Q: The target is a DUF3253 domain-containing protein from Hyphomicrobiales, possibly just one domain of it: MVDADTIRTAIRTVADEGGIGKSLCPSEVARALAGKDEKAWRLLMKPIRAVAVRMAEEGEIRLTRKGKPVDPRAFKGIYRITLGPDQC

The starting binder is an antibody Fv: VH: QVQLVESGGGVVQPGRSLRLSCAASGFTISKSYIHWVRQAPGKGLEWVALITSLLDRQYYADSVKGRFTISRDNSKNTVYLQVNTLRAEDTALYYCAREVPLPGRRSRYYFDYWGQGTLVTVSS VL: QSVLTQPPSVSAAPGQMVTISCSGSSSNIGLSHASWYQHLPGTAPKLLIYDNNKRPSGIPDRFSGSKSGTSVTLGITGLQTGDEADYYCGTRASRGVDRVFGGGTKLTVL

Here is the predicted structure of the unmutated complex.
């Protein structure tokens, strides 16, 4: 079981590797935490989403679908994570 | 009280190696990004390397890639920089610095604490 | 050539005011926060300003920062002889995790 603080740090670390303004698939965070075994990293997808939603509500990250910002509280389906420009 | 203390510098001939240490106190080093930054004589600050807090990912400036290795020993609360195949242009004062984590804020990319540095002189 | 451009030196008398510029680009300062460091000879560098304009605890309010577009500026008022130091801006490069610094500005207090 991976706690929320660990997931938050992993999101930031993996997003940092992509660079400012680049988007990140949540499965990249799951694989960084759990490795290549799909059974293991798929189990993290729900916890990652929960942490990502909180981080987006706090303004730490942005969530997008098809390149457009989404309401963290009200979206469904595939999403991506970006650090975005710090000015915004 | 947060403190970083570097050691392991010295005078060496080109092609030789040193291991620099950055010992932390007042915080858990594995919970922070730790960087090495150097300053050559008469020059400005140059970023050298990073080890990340969670996934132990290592990153290097192009000028040292393949020659330098950053690592961490959590039991000693210490980060190391192995500096191999030293060249005259590697002569510098080497600092370690802590990057502040982003606990629910947008703040990032700054160094809140630095050590005093350890001097590496590469001379024939 | 430094990615971030600072004047090599500035000078002013005690009690006066000085500004130090740091010019970057849309791919670093334009996308990210900048920080400022004071480096007194023989000591560790010290954080003066983070997030463009914020002071850590213990930094007096005569040190200030501002950002305009792709540039940031450090302001120092009420200059003291103890402010004689090198000053560096820093930020993140747009690609990867690299950090970048300006070339540094030597402040002389005459």
């Amino acid at each position: 079981m991976v706690d929320a603080d660990t997931i938050r740090t992993a999101i930031r670390t993996v997003a940092d590797e992509g660079g400012i303004g680049k988007s990140l698939c949540p499965s990249e965070v799951a694989r960084a935490l759990a490795g290549k075994d799909e059974k293991a990293w798929r189990l993290l997808m729900k916890p990652i989403r929960a942490v990502a939603v909180r981080m987006a509500e706090e303004g730490e990250i942005r969530l997008t679908r098809k390149g457009k910002p989404v309401d963290p509280r009200a979206f469904k389906g595939i999403y991506r994570i970006t650090l975005g420009p710090d000015q915004c | 009280q947060v403190q970083l203390v570097e050691s392991g510098g010295g005078v060496v001939q080109p092609g030789r190696s040193l291991r620099l240490s950055c010992a932390a106190s007042g915080f858990t080093i594995s919970k922070s990004y730790i960087h090495w930054v150097r300053q050559a004589p008469g020059k400005g600050l140059e970023w050298v390397a990073l080890i990340t807090s969670l996934l132990d990912r290592q990153y290097y400036a192009d000028s040292v890639k393949g020659r330098f290795t950053i690592s961490r020993d959590n039991s000693k609360n210490t980060v190391y920089l192995q500096v191999n195949t030293l060249r005259a242009e590697d002569t510098a004062l080497y600092y370690c610095a802590r990057e502040v984590p982003l606990p629910g804020r947008r703040s990032r990319y700054y160094f809140d604490y630095w050590g005093q540095g350890t001097l590496v002189t590469v001379s024939s | 050539q430094s990615v971030l451009t600072q004047p090599p030196s500035v000078s002013a008398a005690p009690g006066q005011m000085v500004t130090i510029s740091c010019s970057g680009s849309s791919s670093n300062i334009g996308l990210s926060h900048a920080s400022w460091y004071q480096h007194l000879p023989g000591t560790a560098p010290k954080l003066l300003i983070y997030d463009n304009n914020k002071r850590p605890s213990g930094i007096p309010d005569r040190f200030s920062g501002s950002k305009s577009g792709t540039s940031v500026t450090l302001g120092i008022t009420g200059l003291q002889t103890g402010d004689e130091a090198d000053y560096y801006c820093g930020t993140r490069a747009s690609r990867g995790v690299d950090r970048v610094f300006g070339g540094g500005t030597k402040l002389t207090v005459l």

Where does it sit?

A: On a helix carrying T9, T13, D16 and E17, with A32 and the loop residues I20, P85 and D86 nearby. Target residues have no prefix, while H: and L: mark the binder's heavy and light chains, each numbered sequentially. Every structure and binding effect here is computed rather than measured.

Q: Does the first round, H:L102R, H:S107P and L:L31S, improve binding, or is it a liability?

A: It's a predicted liability, so the start remains the current lead. L:L31 rests against I20 and P85, and serine may give up that hydrophobic contact. Neither heavy-chain residue touches much beforehand. The variant has no reliable pose, leaving the cause open.

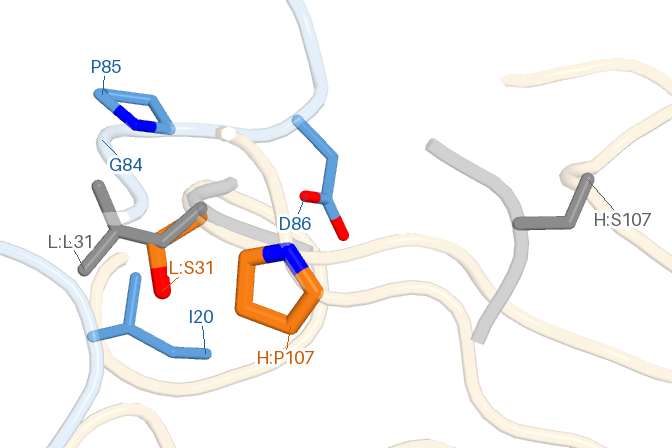
L:L31S and H:S107P overlaid on the earlier pose, with old side chains gray, new ones orange, and target I20, P85 and D86 blue. Dashes in these pictures mark polar contacts in a single prediction; some don't hold up in repeat predictions, and the text doesn't count them.

Q: Should H:Y33F with L:S32D and L:S94G count as a gain of binding?

A: No, predicted binding falls sharply, and the pose is uncertain. Phenylalanine lacks the hydroxyl H:Y33 offers to T13 and D16. Aspartate could repel D86, which L:S32 hydrogen-bonds, and glycine may loosen L:S94's backbone bond to I20.

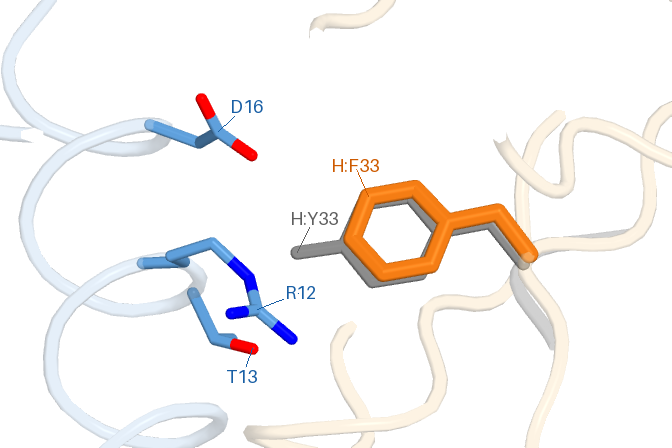
H:Y33F overlaid on the earlier pose, beside R12, T13 and D16.

Q: With H:L55R, H:G104D and H:R108K, is binding tighter or looser than the current lead's?

A: Looser, by prediction, with no dependable placement. H:L55 nestles against T13 and A32, probably a poor setting for a long, charged arginine. H:G104 grazes E58 and E60, which could repel aspartate, while H:R108 only skims E60 and L83.

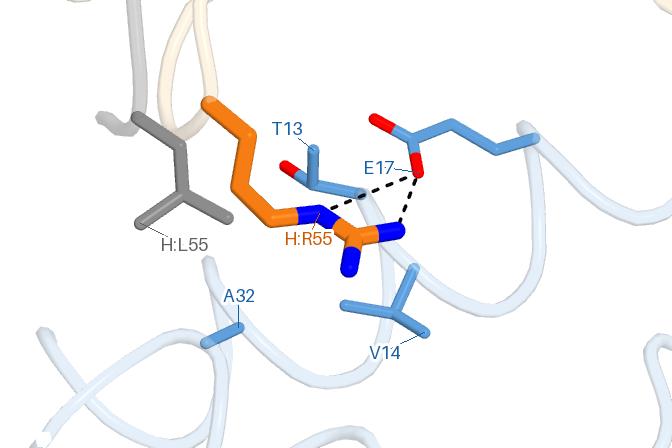
H:L55R with T13, V14, E17 and A32.

Q: What verdict would you give H:R57G, L:S32N and L:S94N?

A: Unfavourable; computed binding goes down. Glycine removes H:R57's salt bridge to E17, and the asparagines may disturb the serines' bonds to D86 and I20, though the new contacts are unresolved.

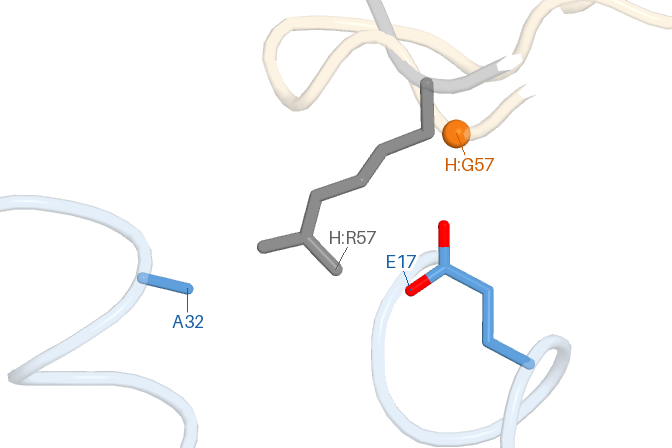
H:R57G near E17 and A32.

Q: Can I order H:L102Y with H:Y109F without worrying about losing binding?

A: No, binding is expected to drop. H:L102 only brushes R12 and E60, as H:Y109 does D16 and L83. Those faint contacts don't explain the loss, and the variant's pose is unclear.

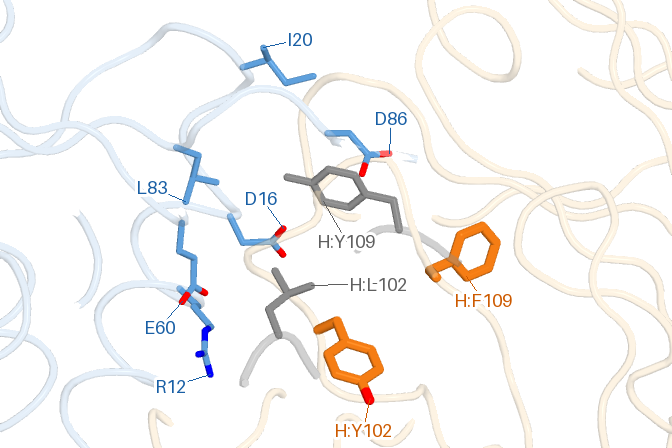
H:Y109F and H:L102Y among R12, D16, E60 and L83.

Q: Does H:S53R with H:R57F help or hurt?

A: It hurts predicted binding badly, and no credible pose emerges. Phenylalanine keeps bulk at H:57 but cannot pair with E17's charge. Arginine may also be too large where H:S53 just reaches T9.

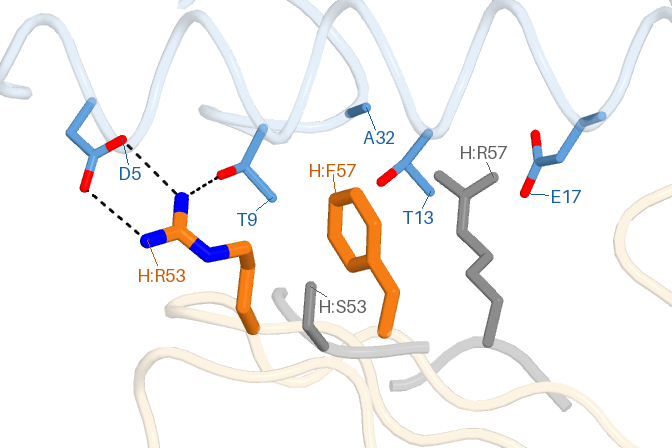
H:R57F and H:S53R with T9, T13 and E17.

Q: Is H:P101Y with H:S107P and L:V97N a gain-of-binding variant?

A: Yes, the predicted gain is large, and it becomes the current lead. H:Y101 lies against R12, which the proline hardly reached. H:P107 settles on R12 and L83, where serine had no lasting contact, and L:N97 leans on D16 as valine did.

The new rings plausibly cover nonpolar parts of R12 and L83, and proline may stiffen the CDR-H3 loop. No single swap earns the credit, especially as H:S107P also features in the unfavourable first round.

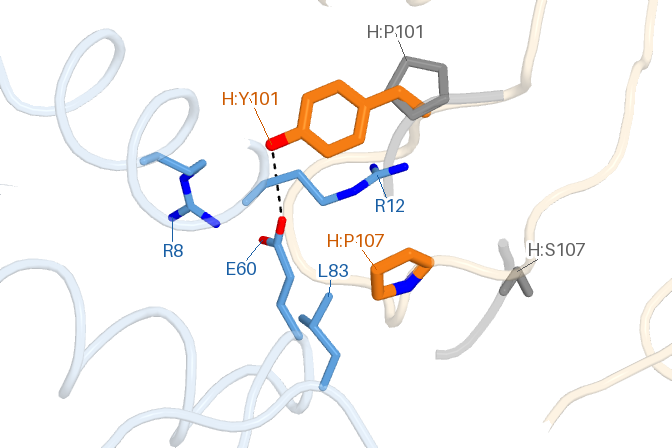
H:S107P and H:P101Y near R12, E60 and L83, with the old binder overlaid on the new pose.

Q: Do H:R57N, H:Y109M and L:G96K tighten or loosen that lead's hold?

A: Neither; modelled binding is about equal, so the lead stays. H:N57 trades the E17 salt bridge for a hydrogen bond. H:M109 loses tyrosine's bond to D16 and contact with I20, and L:96 contributes little either way. The pose shifts, and a new salt bridge between H:K31 and D5 may partly compensate.

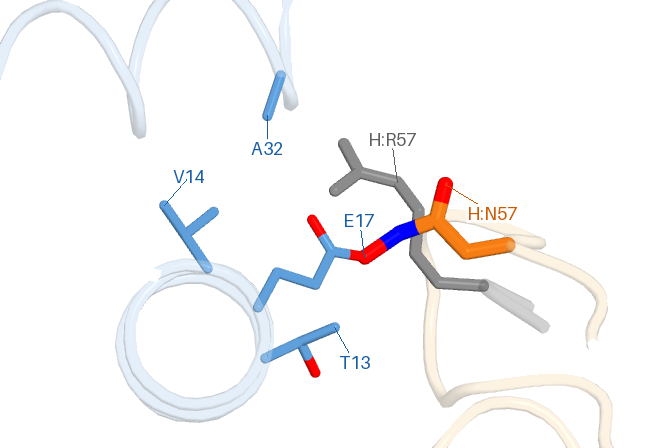
H:R57N with T13, V14, E17 and A32.

Q: What is the verdict on H:P103E with H:Y109N?

A: Strongly unfavourable in the prediction, with no settled pose. Asparagine is probably too short to span D16 and I20, but methionine loses those contacts in a neutral round. Replacing H:P103, on the fringe of R8 and E60, might also relax the loop or repel E60.

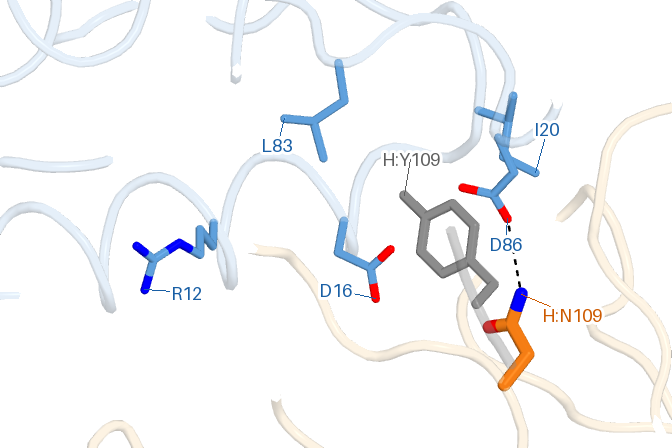
H:Y109N with R12, D16, I20 and L83.

Q: Can I order H:L102R with L:S94I without risking binding?

A: Yes, binding is predicted to improve, and both swaps join the current lead. L:S94 only grazes G19 and I20 in the previous lead, whereas isoleucine presses against I20 and restores the backbone hydrogen bond. Pairing two hydrophobic side chains plausibly helps. H:R102 scarcely reaches E60, though its charge may suit that acid. Elsewhere, H:P107 gains contact with E60 and H:Y33 loses its bond to T13.

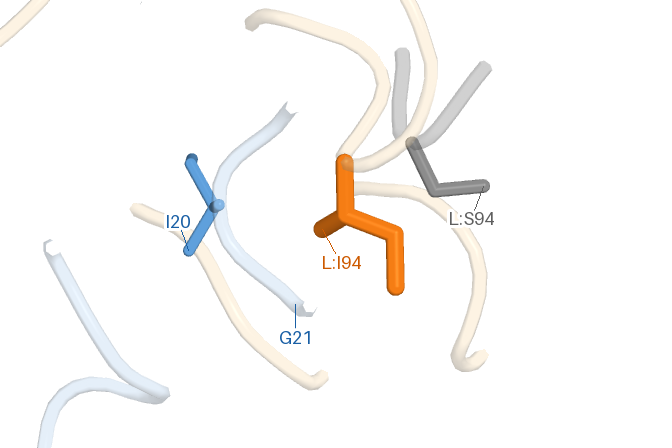
L:S94I beside I20 and G21.

Q: Is H:G104L with L:N97D an improvement or a liability?

A: A severe predicted liability, and the variant can't be placed reliably. H:G104 makes a backbone hydrogen bond with E60, in a loop shape that leucine may not accommodate. L:N97 sits against D16, so aspartate would bring two negative charges together.

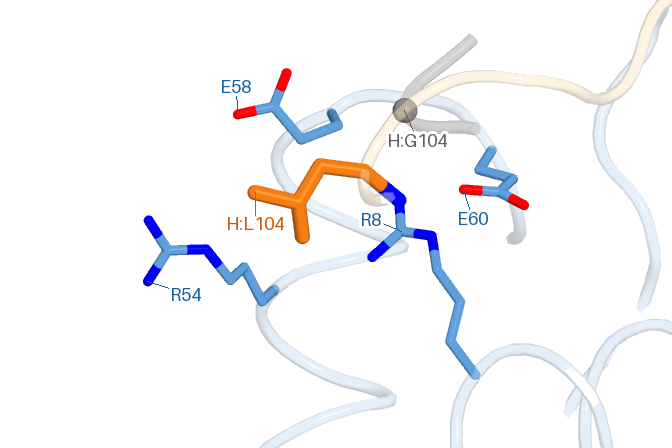
H:G104L with R8, R54, E58 and E60.

Q: Does H:L55N with L:I94V gain binding?

A: No, computed binding drops steeply, without a trustworthy pose. H:L55 covers A10, T13 and A32, and L:I94 covers I20. Both swaps reduce hydrophobic surface, which may explain it; the earlier H:L55R also puts a polar group on that patch in a losing round.

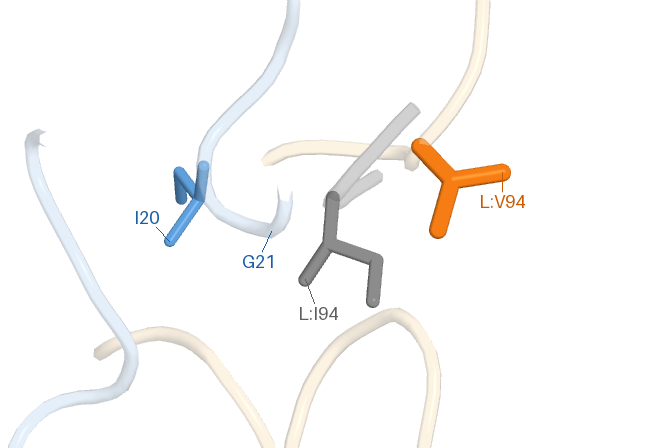
L:I94V overlaid on the earlier pose, beside I20 and G21.

Q: Would H:L54T, H:R108Y and L:R92Y bind more tightly or more loosely?

A: Far more loosely, the prediction says. The new contacts are unknown, but tyrosines cannot keep the salt bridges from H:R108 to D86 and L:R92 to D16. Threonine also offers less surface than H:L54 lays over T6 and T9.

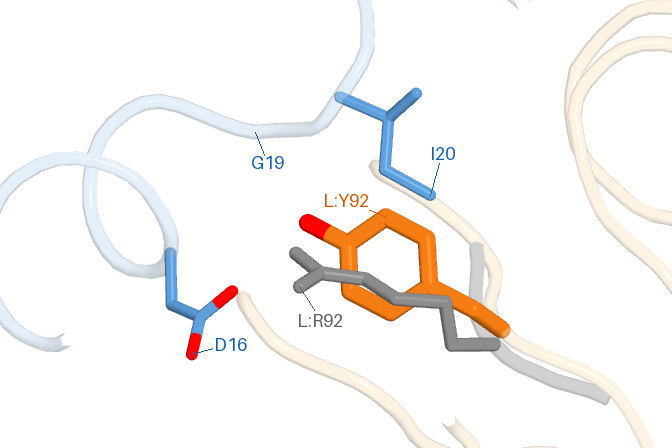
L:R92Y overlaid on the earlier pose, near D16, G19 and I20.

Q: How would you judge H:S53V, H:Y101L and L:S32Y?

A: Very unfavourable; modelled binding goes far down. Yet H:V53 sits closer on T9, and L:Y32 turns a glancing contact with I20 into packing and a hydrogen bond to its backbone. H:Y101 has no persistent contact in this lead, and leucine merely brushes R12.

Elsewhere, L:R92 loses its D16 salt bridge, L:L31 leaves P85 and H:P107 leaves E60. Local gains need not improve the whole interface, though which change matters here is unclear.

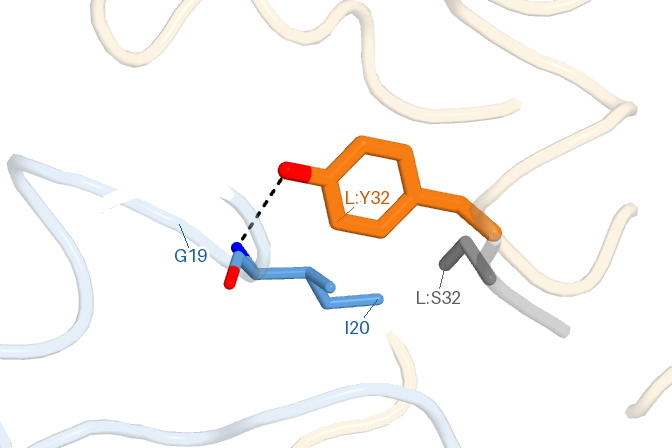
L:S32Y beside G19 and I20.

Q: Is H:T52S with H:S53V and L:L31S safe to order?

A: Yes, binding is expected to hold steady, though the lead is unchanged. Serine gives up most of H:T52's contact with T13, valine gains packing against T9, and L:S31 still meets P85. H:Y33 switches its hydrogen bond from D16 to T13. These trades may roughly cancel.

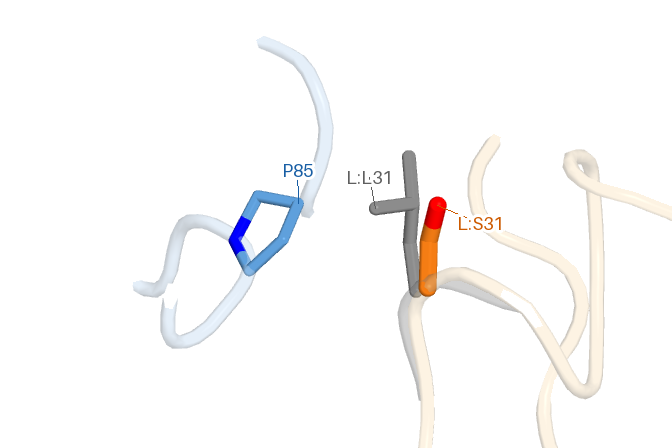
L:L31S beside P85.

Q: Does H:T52S with L:S32Y improve binding or harm it?

A: Neither; it's predicted to be neutral and isn't kept. Contact with T13 weakens while L:Y32 again engages I20. The same D16 salt bridge and P85 and E60 contacts vanish as in the H:Y101L round, so those losses alone don't explain that steep fall. Suspicion shifts toward H:Y101L, perhaps through loop shape.

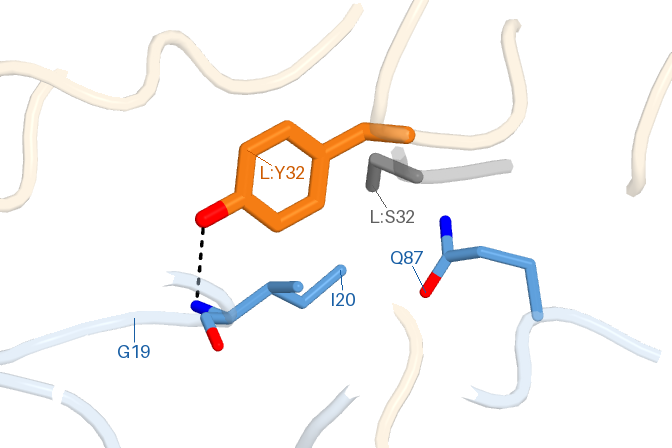
L:S32Y with G19, I20 and Q87.

Q: Should H:S53V with H:E99Q and L:S32Y be considered a gain?

A: No, it loses heavily in the prediction and has no clear pose. Glutamine removes the charge H:E99 pairs with R12, a plausible cause since each companion swap appears in a neutral round. However, both variants combining H:S53V with L:S32Y fare badly, so that pairing could also be responsible.

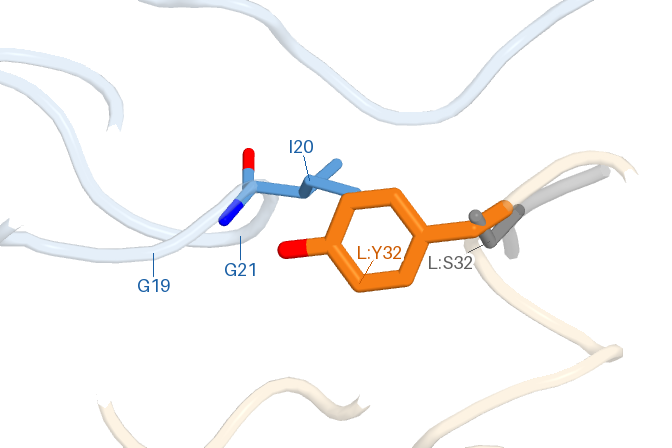
L:S32Y overlaid on the earlier pose, near G19, I20 and G21.

Q: Which design comes out best overall?

A: The one carrying H:P101Y, H:L102R, H:S107P, L:S94I and L:V97N. Its predicted binding is far better than the start's, with moderate confidence in the interface. Its sequence is: VH: QVQLVESGGGVVQPGRSLRLSCAASGFTISKSYIHWVRQAPGKGLEWVALITSLLDRQYYADSVKGRFTISRDNSKNTVYLQVNTLRAEDTALYYCAREVYRPGRRPRYYFDYWGQGTLVTVSS VL: QSVLTQPPSVSAAPGQMVTISCSGSSSNIGLSHASWYQHLPGTAPKLLIYDNNKRPSGIPDRFSGSKSGTSVTLGITGLQTGDEADYYCGTRAIRGNDRVFGGGTKLTVL

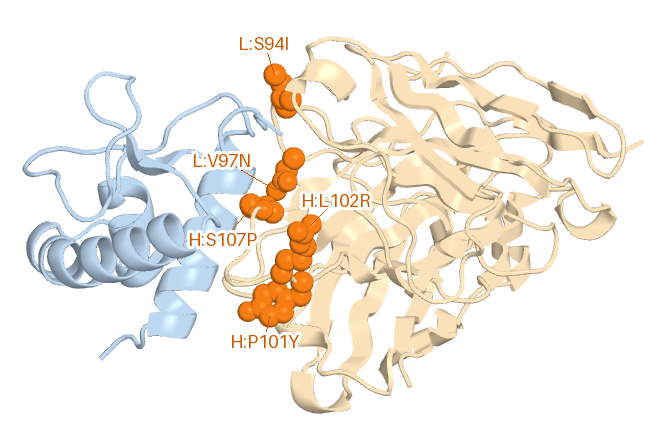
The final complex, with the target pale blue, the binder pale orange and side chains changed from the start as orange spheres.

Q: What does this target want from a binder?

A: The predictions favour complementary charges: arginines at H:57 for E17, L:92 for D16, and H:106 and H:108 for D86, plus glutamate at H:99 for R12. Hydrogen bonds surround them, from H:Y33 and H:Y109 to D16, H:Y59 to E17 and L:H33 to D86.

They also favour nonpolar cover, with leucines at H:54 and H:55 along the helix, proline at H:107 against R12 and L83, and isoleucine at L:94 against I20. Tyrosine at H:101 and glycine at H:104 seem worth keeping, possibly for loop shape.

They argue against acids beside D16, E60 or D86, polar replacements for H:L55, and dropping salt bridges without compensation. Because the swaps come in groups, each preference at a single position remains an inference.